Side-chain variants of a nanobody designed against integration host factor subunit alpha

The target is bacterial integration host factor subunit alpha, with the sequence: MNKAHIVESLRRKFSSEGAGKPVQRPLFPEMQSRGLTKRRAAQIVDSLFEIIKGRLEKGEDVLITGFGRFKVRFKWARKGRHPQTGESIIIPSRKTVVFQASRKLKDKINGVEDKKPGARS

The starting nanobody, numbered sequentially along its chain, is: EVQLVESGGGVVQPGGSLRLSCAASGFDFDREDMYWYRQAAGIERELIASIFFDGDTTYADSVKGRFTISRDNSENTMYLQMNSLRAEDTGLYYCVKVNVWDTATGGLSSVWGQGTLVTVSS

Folding the sequences together gives this model.
Amino acid sequence: MNKAHIVESLRRKFSSEGAGKPVQRPLFPEMQSRGLTKRRAAQIVDSLFEIIKGRLEKGEDVLITGFGRFKVRFKWARKGRHPQTGESIIIPSRKTVVFQASRKLKDKINGVEDKKPGARS
Amino acid sequence: EVQLVESGGGVVQPGGSLRLSCAASGFDFDREDMYWYRQAAGIERELIASIFFDGDTTYADSVKGRFTISRDNSENTMYLQMNSLRAEDTGLYYCVKVNVWDTATGGLSSVWGQGTLVTVSS
Repeated sequence: MNKAHIVESLRRKFSSEGAGKPVQRPLFPEMQSRGLTKRRAAQIVDSLFEIIKGRLEKGEDVLITGFGRFKVRFKWARKGRHPQTGESIIIPSRKTVVFQASRKLKDKINGVEDKKPGARS
Repeated sequence: EVQLVESGGGVVQPGGSLRLSCAASGFDFDREDMYWYRQAAGIERELIASIFFDGDTTYADSVKGRFTISRDNSENTMYLQMNSLRAEDTGLYYCVKVNVWDTATGGLSSVWGQGTLVTVSS
């Protein structure tokens, strides 16, 4: 599953659920859409990830309750020397991002949340 | 409220060992990354070791192989085992919880302990 599949799933979900109120008779069929268009769904998904990326770039963790936390991790690449003073310095070469799954997500992945009762009901 | 309290500092001879402790409270310790910094007189604070929520660790080259960072999540405590101590290890040692890293300004939104003094002298 990729981003395009997520966008289409979101579009379908809200197109069906969002088609509740009547609209005026538009001149063109595409103007009759009251639900989520593919373009709007793509914009929403893109904006969501751009917001997350912006916070991570600043070094902020992003917590999505019930899903998990994207955590920024700083790692040292090498010890180096300051080019102007010759002083020994620590040069961070990269940030990395790790995902810390929520307890709810871990349970779902392992089937605990969907666990059938031990007896037939 | 977030609180960090270091202990275990003291005076030791070169080649000696010390174990520092950092008792943490006021936050979910087992979900957070933790750090040790040190500061010698007249020098900027130096990040010397990190321990992540998943148990991964990093070390400054100056301490690698001599120092070991660890954590006990059931006791909300981080440790620094310092072996083969040298005179250049003398300084004030801080445990740190970082909220936000900002390498562009060199500033950290973080909580620091008060520090524990380590003196290595003959």

Nothing here is measured: every structure and every effect on binding is a computed prediction.

The first step introduces Phe53Asn/Asp56Leu into CDR2 of the starting design, which is the template until a variant surpasses it. Phe53 rests against the target's Lys71, Val98 and Gln100, and Asp56 forms a salt bridge with its Lys75. Predicted affinity decreases. The variant cannot be placed reliably on the target, so its contacts are unknown. Losing the ring, the charge or both could be responsible.

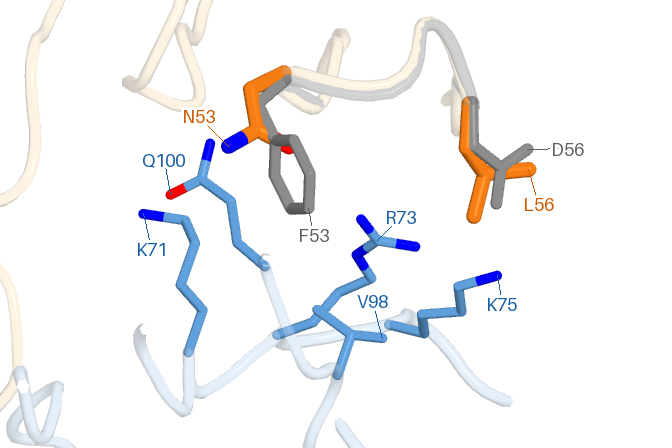
Phe53Asn/Asp56Leu laid onto the template's pose near target Lys71, Arg73, Lys75, Val98 and Gln100, with old side chains gray, new ones orange and target residues blue. Only one of the repeated predictions is pictured each time, with dashes for its possible hydrogen bonds; a bond that most other predictions lack is treated as absent in the text.

Trp101Leu replaces a CDR3 tryptophan that lies against target Phe74. The mutation is expected to hurt and is not kept. No dependable binding mode emerges, perhaps because leucine offers less surface than the indole ring.

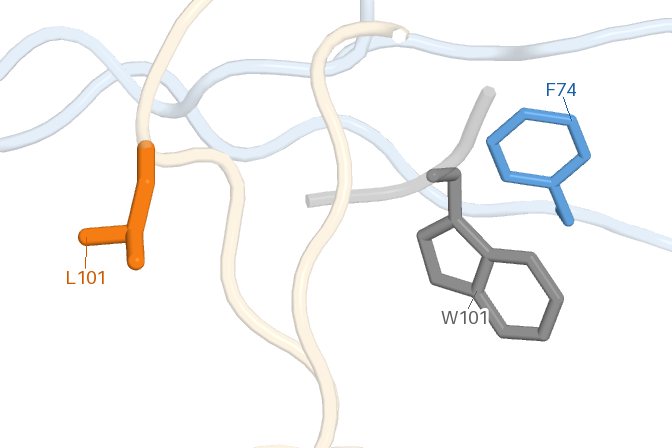
Trp101Leu laid onto the template's pose beside target Phe74.

In CDR1, Arg31Tyr puts an aromatic ring where arginine touches target Gln100. Predicted affinity falls, and the template is unchanged. The modelled complex is too uncertain to show whether the arginine's charge or its flexible reach is missed.

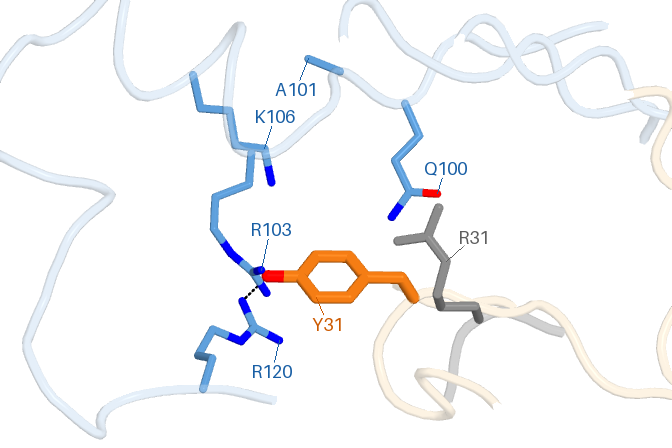
Arg31Tyr with target Gln100, Ala101, Arg103 and Lys106.

Thr58Met lengthens a CDR2 side chain that sits against target Lys75. This is also expected to hurt and is set aside. The variant's position is unresolved, though a short, beta-branched residue plausibly suits this site better than a flexible one.

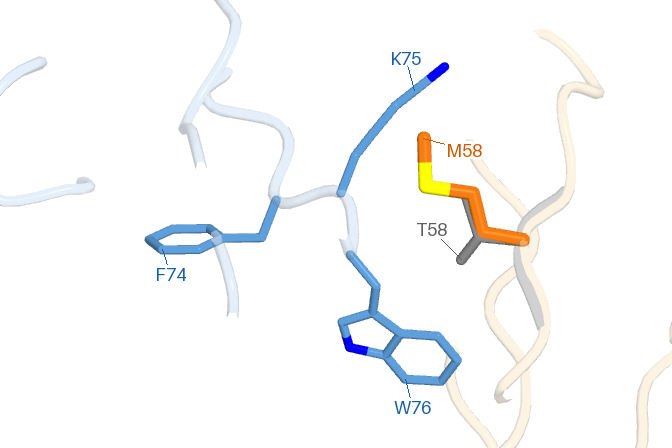
Thr58Met laid onto the template's pose near target Phe74, Lys75 and Trp76.

Arg31Ser returns to the arginine beside target Gln100, now with a small polar replacement. The result is lower predicted affinity, so arginine stays. Again there are no trustworthy contacts to inspect. Since both a large and a small neutral residue fall short, size alone seems an unlikely explanation.

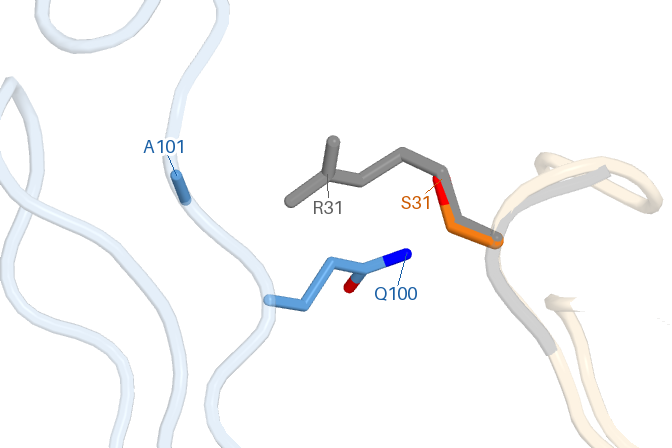
Arg31Ser laid onto the template's pose near target Gln100 and Ala101.

Trp101Ile exchanges the indole on target Phe74 for a branched aliphatic group. Predicted affinity decreases relative to the template, and the binder has no well-defined placement. As with leucine, hydrophobic character apparently does not suffice.

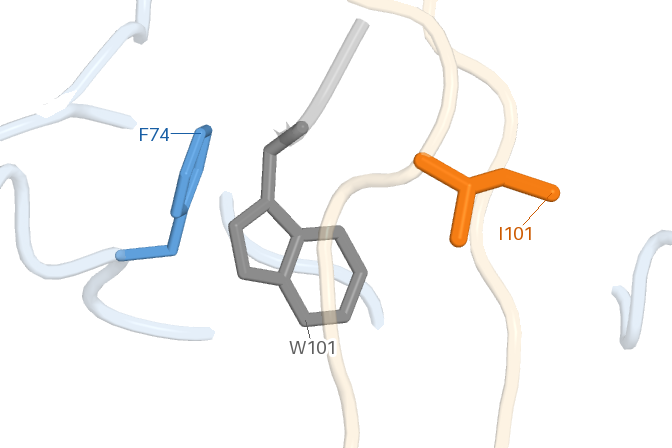
Trp101Ile with target Phe74.

Trp101Tyr keeps an aromatic ring at the same contact with target Phe74. It is expected to hurt, and tryptophan is retained. The complex remains uncertain, but the leucine, isoleucine and tyrosine variants together suggest that the size or shape of the indole matters.

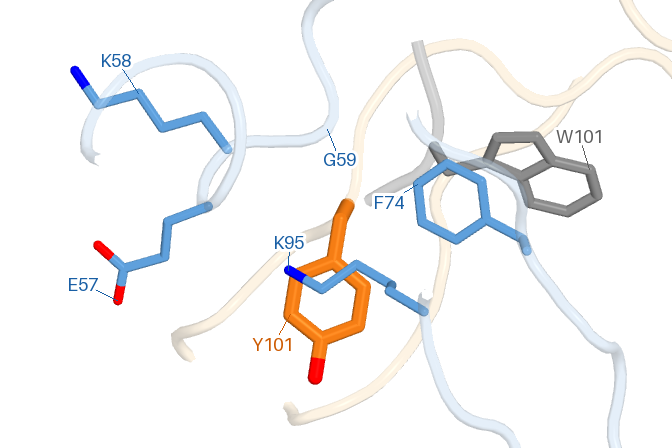
Trp101Tyr with target Glu57, Lys58, Gly59, Phe74 and Lys95.

Phe53Thr removes the ring that meets target Lys71, Val98 and Gln100, this time leaving binder Asp56 intact. Predicted affinity drops, and the mutation is discarded. No reliable contacts are available, but threonine is probably too short to cover the valine and the aliphatic parts of its neighbours.

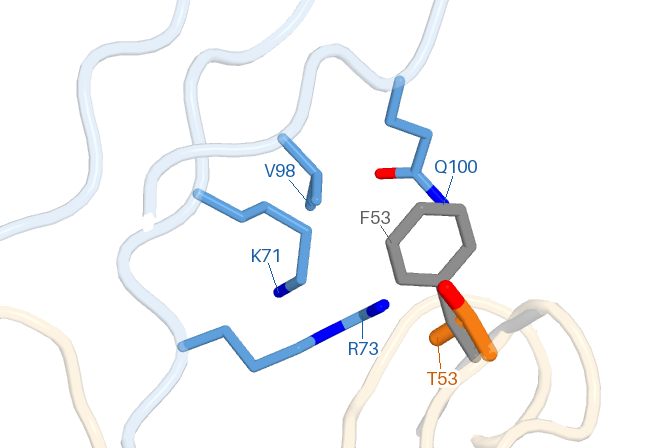
Phe53Thr laid onto the template's pose near target Lys71, Arg73, Val98 and Gln100.

The next step combines Tyr59Asp/Val98Ala. Binder Tyr59, in CDR2, only grazes target Trp76, and binder Val98, in CDR3, has no persistent contact with the target. Predicted affinity increases greatly, and this variant becomes the template. Asp59 still only brushes Trp76, while Ala98 lies just within reach of target Asp61 and Arg69. Elsewhere, target Lys71 gains a hydrogen bond from the backbone of binder Arg31 and trades its salt bridge with Glu32 for one with Asp33. Binder Asp33 also comes close to the like-charged target Asp61, and Phe53 loses touch with target Gln100.

The mutated residues' own contacts do not explain so large a gain. An indirect effect on how the loops sit is more likely, and neither mutation can be credited alone.

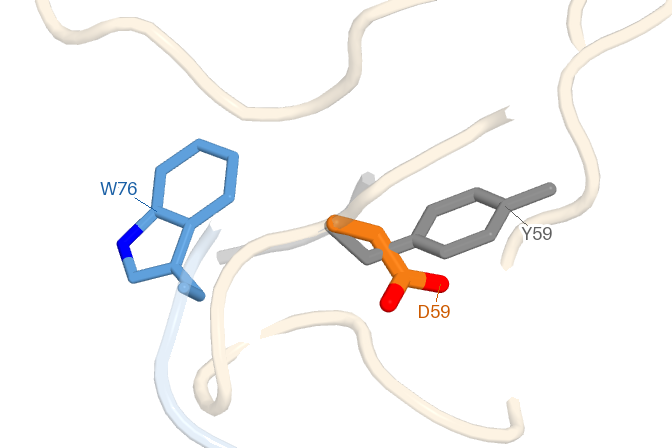
Tyr59Asp beside target Trp76, with the old binder laid onto the new pose.

Glu32Asp/Thr103Arg is made on this new template. Here Glu32 forms a salt bridge with target Arg69, and Thr103 in CDR3 hydrogen-bonds to the backbone of target Leu63 through both its own backbone and its hydroxyl. The pair is expected to hurt severely and is not carried forward. Asp32 pairs with target Lys71 and approaches the negative target Asp61, while Arg103 finds no stable partner. Binder Asp33 loses its bridge to Lys71 and Thr58 its hydrogen bond to the backbone of target Trp76, although Phe53 and Asn99 gain some packing. The shorter acid may disturb the charge network, or arginine may dislodge CDR3 from the target strand; the step does not separate these possibilities.

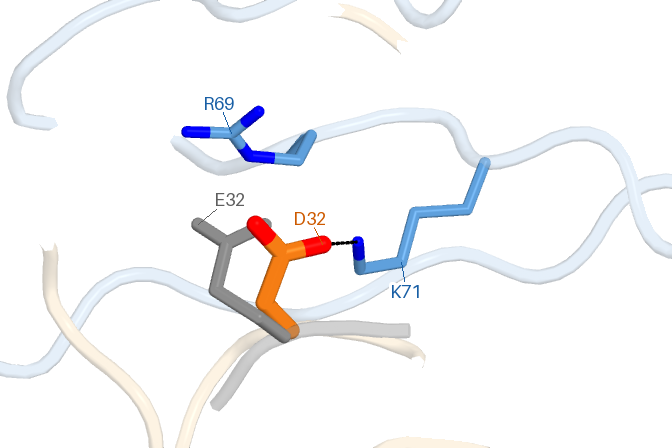
Glu32Asp with target Arg69 and Lys71.

Thr103Leu changes that threonine alone, giving up the hydroxyl that bonds to the backbone of target Leu63. Predicted affinity increases, and Leu103 joins Asp59 and Ala98 in the template. The leucine preserves the main-chain hydrogen bond to Leu63 and nestles against target Leu48 and Ile64. In addition, binder Phe53 regains target Gln100, and Asp56 forms a salt bridge with target Arg73. Covering a hydrophobic patch appears to be worth more than the hydroxyl's bond.

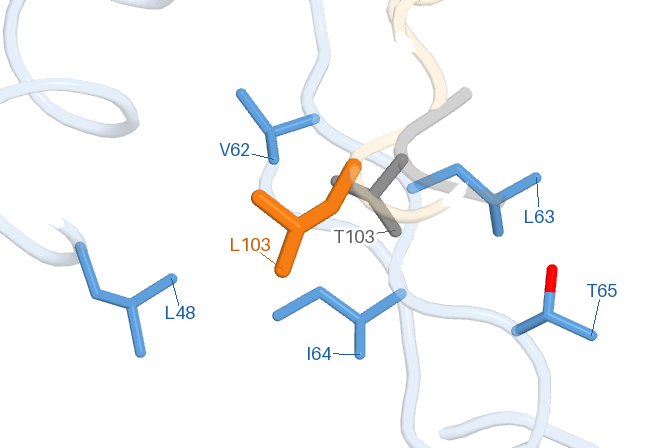
Thr103Leu with target Leu48, Val62, Leu63, Ile64 and Thr65.

Leu103Met substitutes a longer, more flexible side chain for the leucine on target Leu48 and Ile64. Predicted affinity is essentially unchanged, so the template keeps leucine. Methionine maintains those contacts and the backbone bond, and also reaches target Ile52, while binder Phe53 parts from target Gln100. The patch seems to accept either nonpolar residue, with no net benefit from the extra reach.

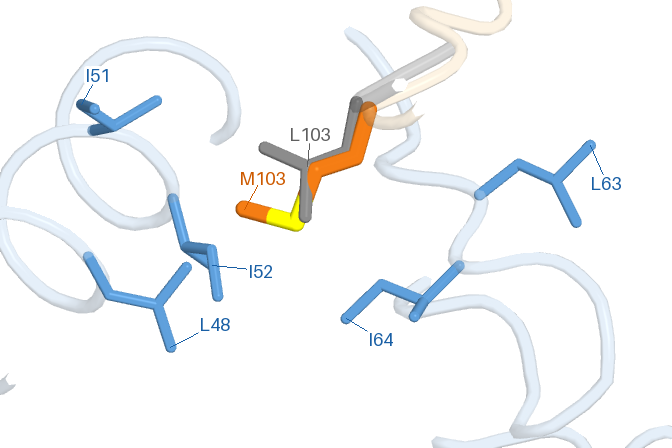
Leu103Met with target Leu48, Ile51, Ile52, Leu63 and Ile64.

Phe53Asn/Val100Glu makes two nonpolar binder positions polar. Phe53 covers target Lys71, Val98 and Gln100, and Val100 lies against target Asp61 and Arg69. A large decrease in predicted affinity follows, and the template stands. Neither new residue holds a lasting contact, the binder shifts on the target, and its Asp30 and Arg31 lose their interactions with target Arg103. The loss of the ring probably contributes, given the Phe53Thr result, and a glutamate beside target Asp61 may add repulsion.

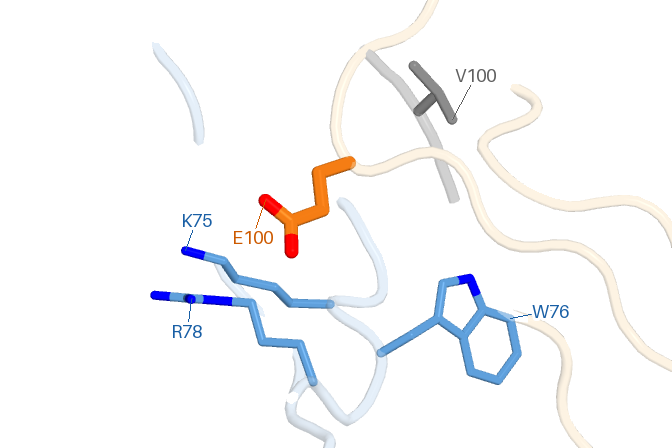
Val100Glu with target Lys75, Trp76 and Arg78, the old binder laid onto the new pose.

Arg31Tyr/Trp101Asp revisits two positions whose surroundings have changed since the start. Arg31 now makes backbone-mediated hydrogen bonds with target Lys71, Gln100 and Ala101 and rests on Gln100 and Arg103, close to the positive charges of target Arg103 and Lys106. Trp101 now lies against target Ile51, Arg55 and Val62, its backbone paired with that of target Asp61 and Leu63. These mutations are expected to hurt greatly, and neither is kept. The variant has no credible placement. An aspartate is probably ill suited to the largely nonpolar tryptophan site, but Arg31Tyr was also unfavourable alone in the starting design, so both may contribute.

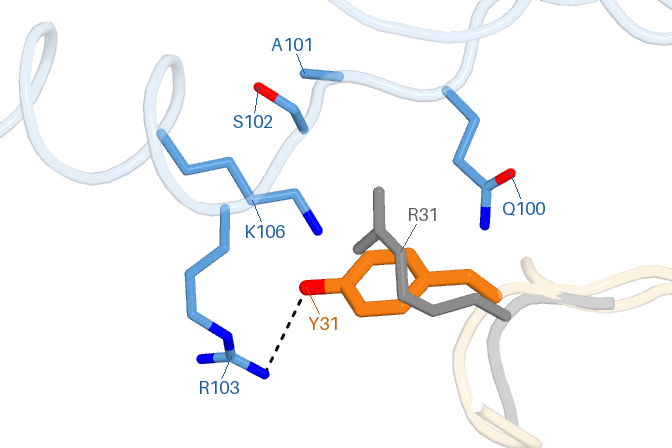
Arg31Tyr with target Gln100, Ala101, Ser102, Arg103 and Lys106.

Asp30Glu/Phe52Gln lengthens a CDR1 acid that forms a salt bridge with target Arg103 and replaces a CDR2 ring lying along target Arg73 and Lys75. Predicted affinity decreases, leaving the template as it is. Glu30 has no consistent partner, whereas Gln52 touches and hydrogen-bonds to Arg73 but no longer meets Lys75. Target Arg73 gains a salt bridge with binder Asp33 and loses the one with Asp56, and Phe53 comes away from target Val98. The new polar contacts apparently fail to repay what is lost, although the share of each mutation is unknown.

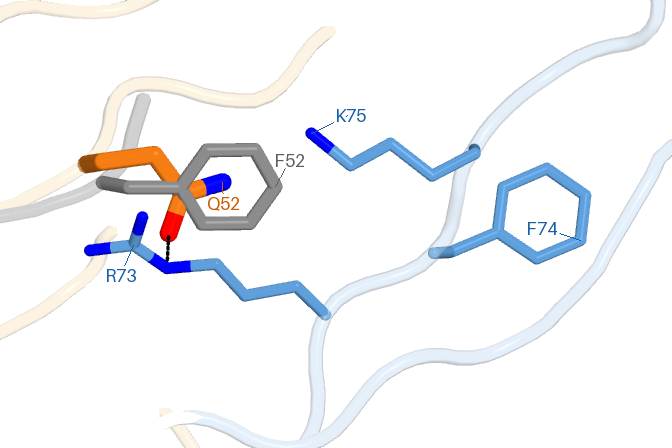
Phe52Gln with target Arg73, Phe74 and Lys75.

The best design of the series carries Tyr59Asp/Val98Ala/Thr103Leu. Its predicted affinity is far higher than that of the start, and its interface is modelled with moderate confidence. Its sequence is: EVQLVESGGGVVQPGGSLRLSCAASGFDFDREDMYWYRQAAGIERELIASIFFDGDTTDADSVKGRFTISRDNSENTMYLQMNSLRAEDTGLYYCVKANVWDLATGGLSSVWGQGTLVTVSS

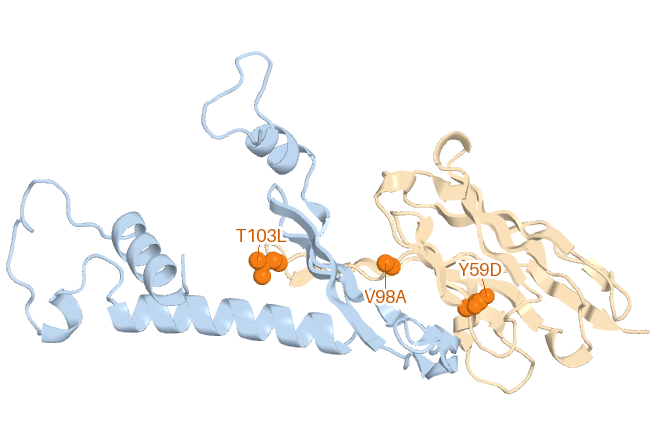
The whole final complex, with the target pale blue, the binder pale orange and the side chains that differ from the start as orange spheres.

Overall, the predictions favour a binder whose CDR3 pairs with the target strand from Asp61 to Leu63 through the backbones of Asn99, Trp101 and Leu103, while its side chains cover the adjoining nonpolar surface. Tryptophan is preferred at binder position 101 over every replacement tried, although the single substitutions were made while it still lay on target Phe74. At position 103, leucine or methionine suits the patch formed by target Leu48 and Ile64. Binder Asp59 and Ala98 are favoured as a pair, despite making little contact themselves.

On the target's basic surface, the predictions favour aromatic rings flanked by acids. Binder Phe52 and Phe53 lie along target Lys71, Arg73 and Lys75, while binder Asp28, Asp30, Glu32, Asp33, Asp54 and Asp56 supply salt bridges to these residues and to target Arg69 and Arg103. Binder Arg31 and Thr58 are best retained. Small polar residues at position 53 and smaller side chains at 101 are expected to hurt. New charges at 100, 101 or 103, glutamine at 52 and altered acid lengths at 30 or 32 are also best avoided, with the caution that each was examined only alongside another mutation.